Side-chain preferences of a nanobody directed at RatA

The surface that this nanobody covers on the ribosome association toxin RatA comprises two strands, their adjoining loops and the C-terminal end of the chain. It offers both hydrophobic side chains and exposed backbone groups. All structures and binding outcomes described here are outputs of computation, not measurements.

Target sequence: MPQISRSALVPFSAQQMFELVNDVESYPAFLPGCSGTKIIERSDAHMMASVDVSKAGIRKTFVTRNQLVDFNAIEMQLVDGPFQKLVGGWKFIELDATACKIELNLDFEFTNGLVDAAFGKVFRDLTGNMVSAFTKRAKEIYEF

Starting nanobody: EVQLVESGGGLVQAGGSLRLSCVASGITLGPSWNAWYRQPPGNERDWVATIYDDDTDYADSVKGRFTVSRDNAKNTLYLQMNSLEPEDTATYYCWDKHNRIWGQGTLVTVSS

Structure prediction before any mutation:
């Protein structure tokens, strides 16, 4: 069962939204709590990237490997970070040529300790607001 | 002539309710993408709610208080607004994405 499950109806194509979410290098410009990103490895079918989370005195980095499925999905798996488990990803469900439903589902568990509780709050805030943040960003960069 | 015409706006006290209507003529609204937007005085137009087929979506500021619906037989989009707050004061517009047409708006004023 996912710990984060969010969705939105957006007036942009599945391809537009897929490409926005896959542009990981842009995240620090508009995602609150994301302070940096780095592409470690990229191909047509995969991306491995690090994400820096910095908020309220918390500073952590995690690395995911993302499987890219032709404008319909980004499937994420943990490579490194303060998690016992991080899996899930994005779906981009075409409604028509100019509209889609986007979904984020993440299932995660943190490593133990009191520091993990503080990171957990920051991570939940970041991921709980991602769908909303991407929807707002899409309206800023795409014309309709 | 193609039009979207909003109605149901007015002055209401905080905590009150209003139901807005948007009647379409010259086009068919459903089951496609329709939405409500609002423009607070002196501010940009903000998204409020969307309906596509049976799916609905809401801005965080109105979730749990507002409900969008559509009656295809009457070619009418509705916005039920409950637990109104002064920050909900705005001109409310309906929008049809397929035809790229806006209504003229209906003013909602929420007094404390």
């Amino acid at each position: 069962m996912p710990q984060i499950s969010r969705s939105a109806l957006v007036p942009f194509s599945a391809q537009q939204m897929f490409e926005l979410v896959n542009d990981v290098e842009s995240y620090p410009a508009f995602l609150p709590g994301c302070s940096g990103t780095k592409i470690i490895e990229r191909s047509d079918a995969h991306m491995m990237a690090s994400v820096d989370v910095s908020k309220a005195g918390i500073r952590k980095t995690f690395v995911t490997r993302n499987q890219l499925v032709d404008f319909n999905a980004i499937e994420m798996q943990l490579v490194d970070g303060p998690f016992q488990k991080l899996v899930g990803g994005w779906k981009f469900i075409e409604l028509d040529a100019t509209a889609c439903k986007i979904e984020l589902n993440l299932d995660f568990e943190f490593t133990n300790g009191l520091v993990d509780a503080a990171f957990g709050k920051v991570f939940r805030d970041l991921t709980g607001n991602m769908v909303s943040a991407f929807t707002k960003r899409a309206k800023e960069i795409y014309e309709f | 002539e193609v039009q979207l015409v909003e109605s149901g706006g007015g002055l209401v006290q905080a905590g009150g309710s209003l139901r807005l209507s948007c009647v379409a003529s010259g086009i068919t609204l459903g089951p496609s993408w329709n939405a409500w937007y609002r423009q607070p005085p002196g501010n940009e137009r903000d998204w409020v709610a969307t309906i596509y087929d049976d799916d609905t979506d809401y801005a965080d500021s109105v979730k749990g208080r507002f409900t969008v619906s559509r009656d295809n037989a009457k070619n009418t989009l509705y916005l039920q607004m409950n637990s109104l707050e002064p920050e909900d004061t705005a001109t409310y517009y309906c929008w049809d994405k397929h035809n790229r047409i806006w209504g003229q708006g209906t003013l909602v004023t929420v007094s404390s």

Residues are numbered sequentially along each chain, not by an antibody scheme, and belong to the binder unless marked as the target's. Each mutant is made from and compared with the current lead, the best design so far, which is initially the starting nanobody.

1. D55->A shortens a CDR2 aspartate that rests against target L9. If this substitution is made, predicted binding is comparable, and the current lead is unchanged. Alanine still meets target L9, which suggests that this contact does not need a carboxylate.

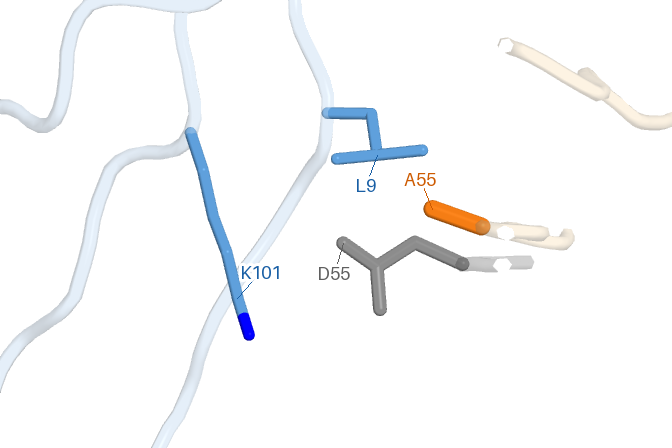
D55->A near target L9 and K101, with the old side chain in gray, the new one in orange and target residues in blue. In every panel, a dashed line is a polar contact in that particular model; the text goes by what most predictions agree on, which may be fewer bonds.

2. Y52->T replaces a CDR2 tyrosine that lies against target L95 and hydrogen-bonds to its backbone. Predicted affinity is sharply down, and tyrosine stays. The mutant has no reliable placement on RatA, probably because threonine is too short to supply the ring's contacts.

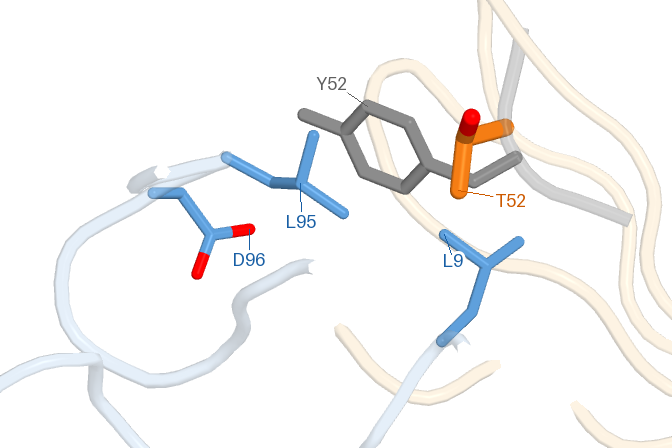
Y52->T beside target L9, L95 and D96.

3. K97->R alters a CDR3 lysine that touches target P11 and hydrogen-bonds to both the backbone and side chain of target T98. For this mutant, modelled affinity improves, and it becomes the current lead. Arginine keeps those contacts, while D55 gains a salt bridge to target K101 and W95 loses its contact with target F144. The broader guanidinium group may suit the loop better or subtly reseat the binder.

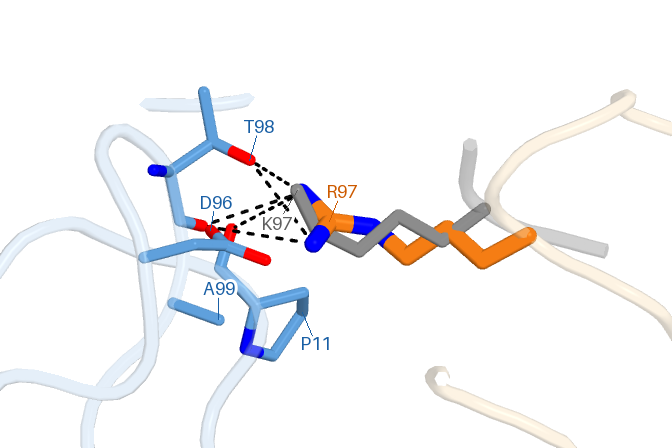
K97->R among target P11, D96, T98 and A99.

4. Y52->F removes the hydroxyl from a tyrosine that covers target L95 and now hydrogen-bonds to both its backbone and target D96. The substitution weakens predicted affinity and is not kept. The ring still meets target L95, so the two missing hydrogen bonds are the likely cost.

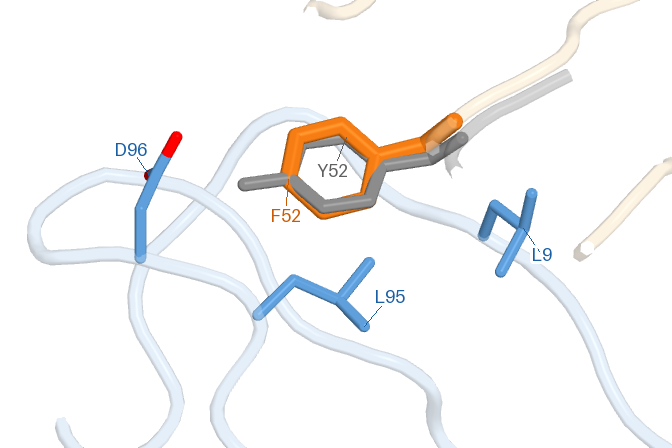
Y52->F beside target L9, L95 and D96.

5. W33->Y, D57->P and R97->Q together alter all three CDRs. W33 spans target L9, V10, P11 and A99; D57 touches target A8 and L9, bonding to the latter's backbone; and R97 engages target P11 and T98. With these substitutions in place, the binder is expected to bind far worse, and none is retained. No dependable complex emerges. Proline cannot reproduce aspartate's hydrogen bonding, but its share of the loss cannot be isolated.

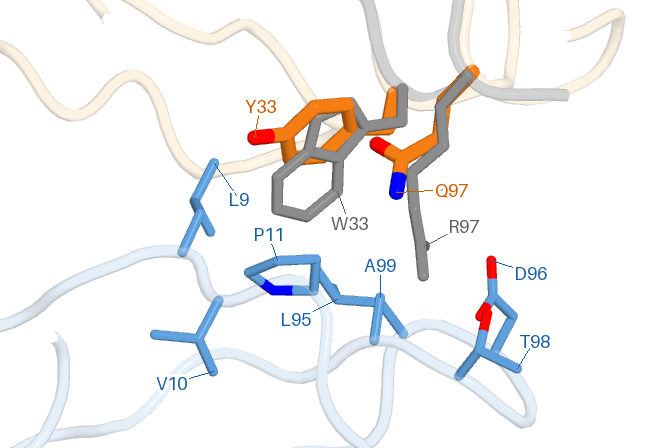
W33->Y and R97->Q laid onto the earlier design's pose, near target L9, V10, P11, T98 and A99.

6. D57->E lengthens the CDR2 aspartate that hydrogen-bonds to the backbone of target L9. If it is made, computed binding is much poorer, so aspartate remains. The binder's position becomes uncertain. Since charge is conserved, the backbone contact probably demands a precise reach.

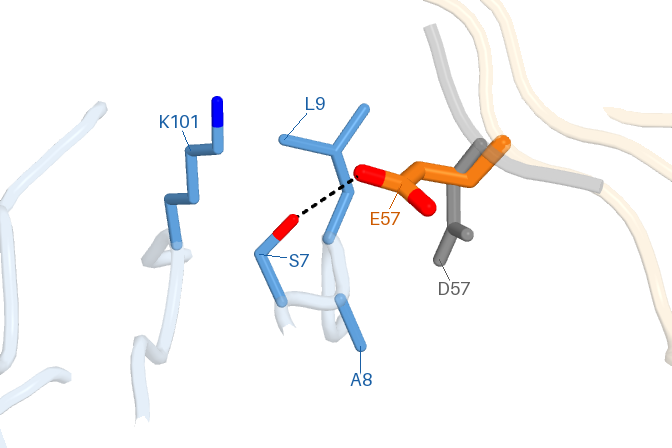
D57->E beside target S7, A8, L9 and K101.

7. R97->M replaces the arginine that touches target P11 and bonds to target T98. Predicted affinity drops steeply, and the current lead stands. No bound arrangement is well supported, plausibly because methionine offers length without a side-chain hydrogen-bond donor.

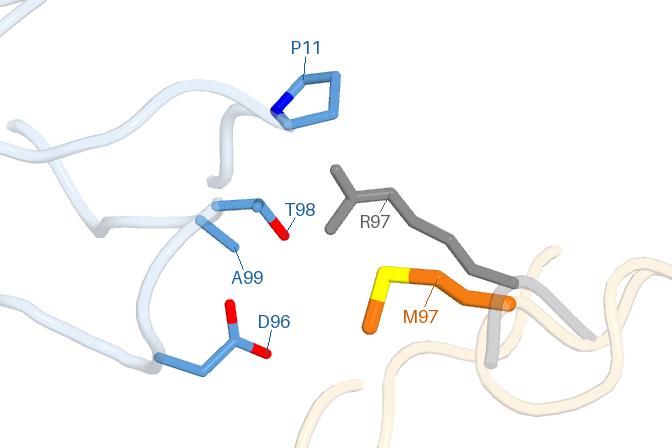
R97->M laid onto the earlier design's pose, with target P11, D96, T98 and A99.

8. T56->L changes a CDR2 threonine that only grazes target L9. For this mutant, modelled affinity declines greatly, and threonine is kept. The complex cannot be placed reliably, a result that so slight an original contact does not explain.

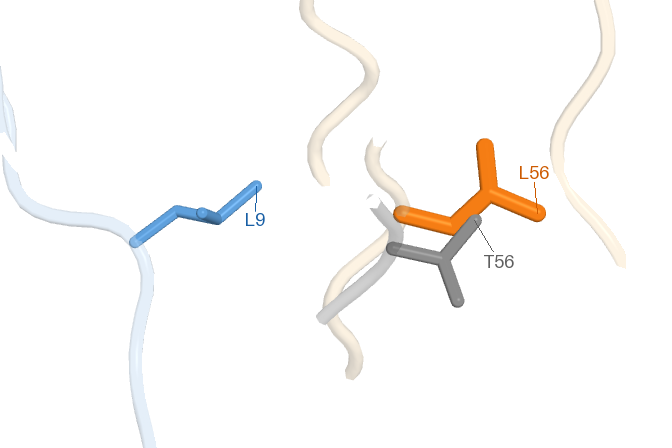
T56->L near target L9.

9. W33->L, Y52->F and R97->N are combined. W33 covers target L9, V10, P11 and A99, Y52 bonds to target L95 and D96, and R97 engages target P11 and T98. The combination improves predicted affinity and becomes the current lead. In a shifted pose, L33 touches target L9, V10 and A99, F52 rests on target L95, and N97 bonds to target T98. S32 gains a hydrogen bond to target D96, while W95 and framework Y37 meet target F144. Because Y52->F alone is unfavorable, the gain probably depends on the new seating, which smaller side chains may permit.

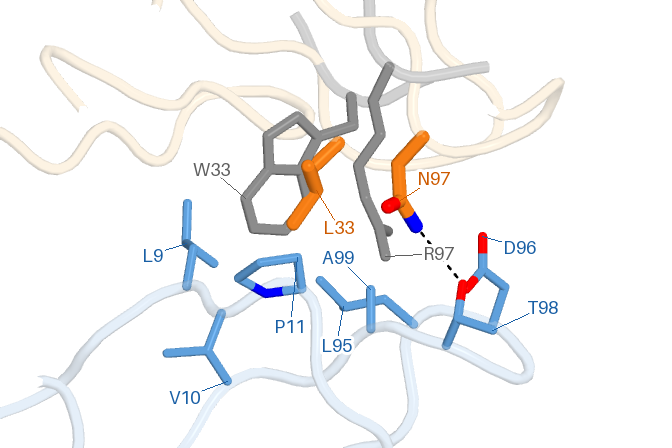
W33->L and R97->N among target L9, V10, P11, T98 and A99.

10. S32->Y enlarges the CDR1 serine that hydrogen-bonds to target D96. With tyrosine in place, the binder is expected to bind about as well, and the current lead is unchanged. Y32 only brushes target D96, but R100 gains a hydrogen bond to the backbone of target E143, perhaps offsetting the one lost.

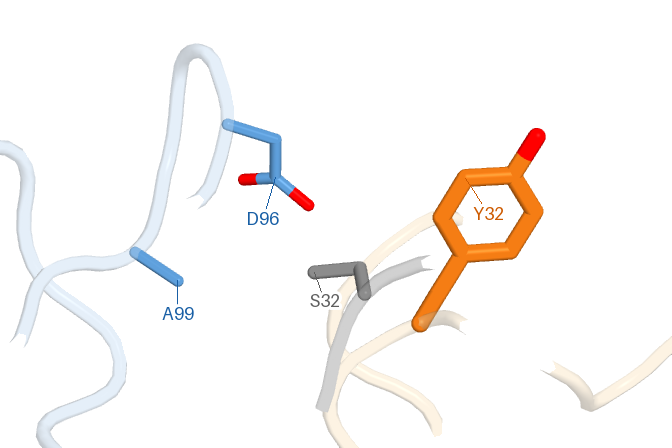
S32->Y near target D96 and A99.

11. L33->I, F52->M, D55->G and R100->F are made together. L33 contacts target L9, V10 and A99; F52 covers target L95; D55 touches target L9 and pairs with target K101; and R100, in CDR3, skims target T98. If all four are made, predicted binding is far poorer, and the set is discarded. No credible pose results. Disturbed hydrophobic packing may contribute, although no single substitution can be blamed.

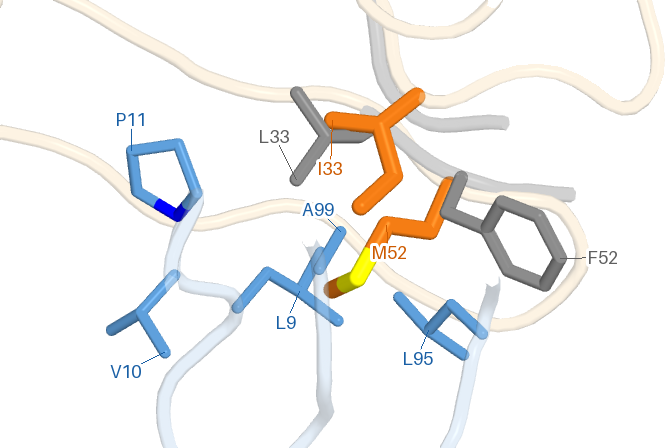
L33->I and F52->M laid onto the earlier design's pose, with target L9, V10, P11, L95 and A99.

12. T50->P replaces a CDR2 threonine lying against target L9. Computed affinity is heavily reduced, and threonine stays. The binder finds no well-defined position, possibly because proline, with its constrained backbone and missing amide hydrogen, distorts the strand leading into the loop.

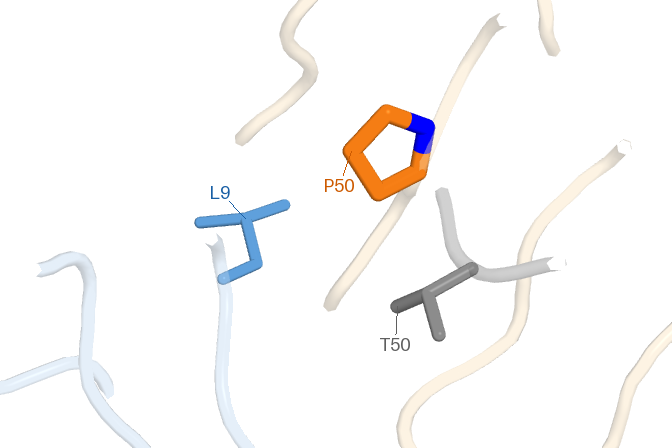
T50->P beside target L9.

13. S32->G removes the side chain that bonds to target D96. For this mutant, predicted affinity improves, making it the current lead. Glycine scarcely contacts target D96, R100 bonds to the backbone of target E143, and D55 loses its salt bridge to target K101. The tyrosine mutant gains the same R100 bond without improving, so glycine's small size or backbone freedom may be the difference.

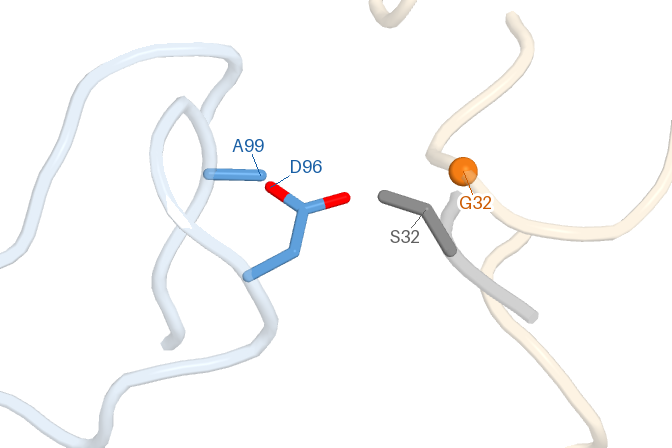
S32->G near target D96 and A99.

14. G30->S and P31->G in CDR1 accompany D55->L in CDR2 and H98->K in CDR3. G30 and H98 have no persistent contacts, P31 grazes target D96, and D55 rests on target L9. The set strengthens modelled affinity and is carried forward as the current lead. L55 lies against target L9, G31 and K98 brush target D96 and T98 respectively, and S30 has no steady partner. F52 adds contact with target D96, while L33 loses target V10. Leucine plausibly suits its hydrophobic neighbor better than an unpaired aspartate, but its contribution is not isolated.

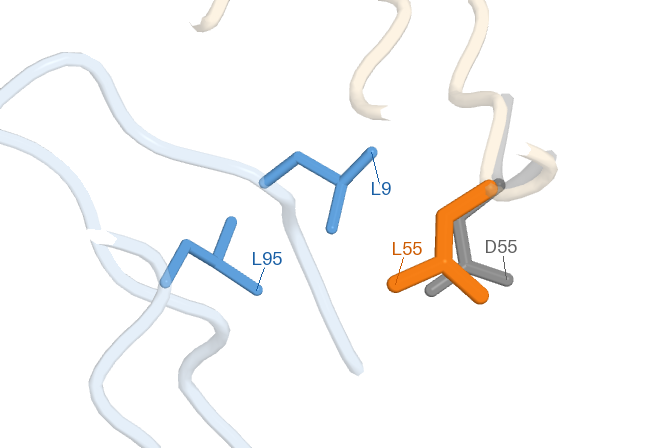
D55->L beside target L9 and L95.

15. G32->N, T50->I, D57->G and N97->S are combined. G32 skims target D96, T50 and D57 touch target L9, and D57 bonds to its backbone. N97 now bonds to the backbones of target P11 and T98 and to the latter's side chain. With these substitutions in place, the binder is predicted to bind much worse, and none is kept. The pose moves: I50 spans target L9 to P11, S97 bonds to target D96, G57 hardly reaches target L9, and N32 has no steady partner. D46, W47 and D60 gain contacts with target K139, P11 and S132 respectively, while L33, F52 and W95 lose theirs with target P11, D96 and F144. The new contacts apparently cannot replace the lost packing and backbone hydrogen bonds.

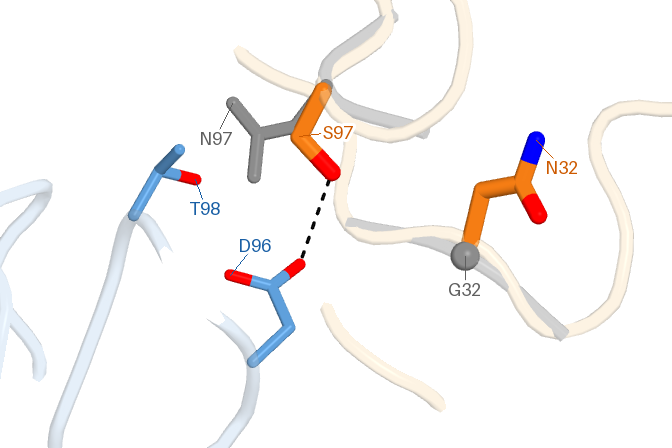
N97->S and G32->N near target D96 and T98, with the old binder laid onto the new pose.

16. F52->L removes the ring that covers target L95 and D96. If it is made, expected binding is far poorer, so phenylalanine remains. L52 keeps only target L95, which L55 now also touches. Together with the threonine result, this suggests that the site needs a broad aromatic face and that hydrophobicity alone is insufficient.

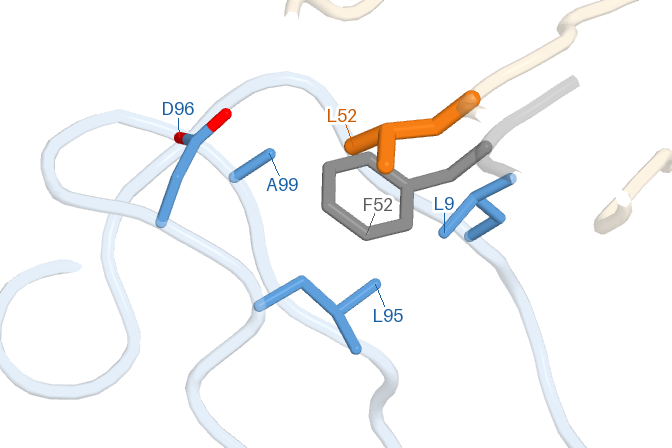
F52->L among target L9, L95, D96 and A99.

17. T56->F replaces the threonine at the fringe of target L9. Predicted affinity is essentially level, and the current lead stands. Phenylalanine makes the same marginal contact. Bulk alone is therefore unlikely to explain the earlier leucine result, although the two mutants have different backgrounds.

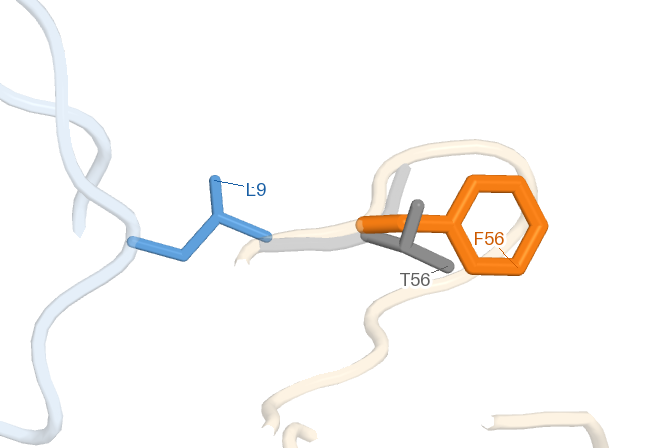
T56->F near target L9.

18. N97->D puts a charge in place of the amide that bonds to the backbones of target P11 and T98. For this mutant, computed affinity declines, and asparagine is retained. D97 still touches target P11 and bonds to the side chain of target T98, but both backbone bonds disappear, as does the contact of F52 with target D96. Loss of the amide donor and repulsion from nearby target D96 are the likely causes.

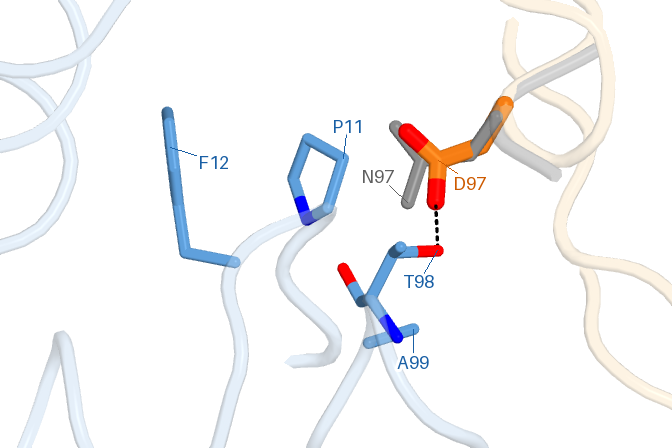
N97->D among target P11, F12, T98 and A99.

The best design overall is mutant 14, which carries G30->S, P31->G, S32->G, W33->L, Y52->F, D55->L, K97->N and H98->K relative to the start. It is predicted to bind far better than the starting nanobody, and its interface is modelled with confidence.

Final sequence: EVQLVESGGGLVQAGGSLRLSCVASGITLSGGLNAWYRQPPGNERDWVATIFDDLTDYADSVKGRFTVSRDNAKNTLYLQMNSLEPEDTATYYCWDNKNRIWGQGTLVTVSS

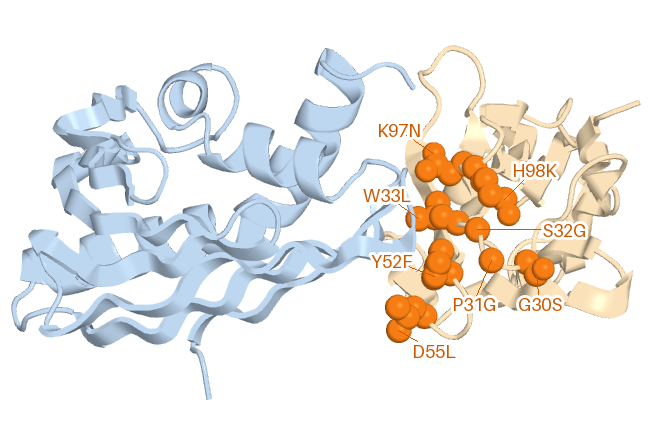
The whole final complex, with RatA in pale blue, the nanobody in pale orange and side chains that differ from the start as orange spheres.

The predictions favor a binder that combines hydrophobic packing with precise hydrogen bonds to RatA's backbone. The main polar anchors are a short aspartate at 57, facing target L9, and a hydrogen-bond donor at 97, facing target P11 and T98. Arginine serves as that donor in the earlier pose and asparagine in the later one. An aromatic ring at 52 covers target L95, L33 meets target P11 and A99, and T50 and L55 lie against target L9. At the target's C-terminus, the binder's Y37, W95 and W102 gather around target F144, and R100 bonds to the backbone of target E143. Glycine is preferred at 32.

The predictions disfavor lengthening D57, a nonaromatic residue at 52, methionine or aspartate at 97, proline at 50 and, for unclear reasons, leucine at 56. They also favor judging substitutions in context, since one that lowers predicted affinity alone can belong to a better combination when the pose shifts.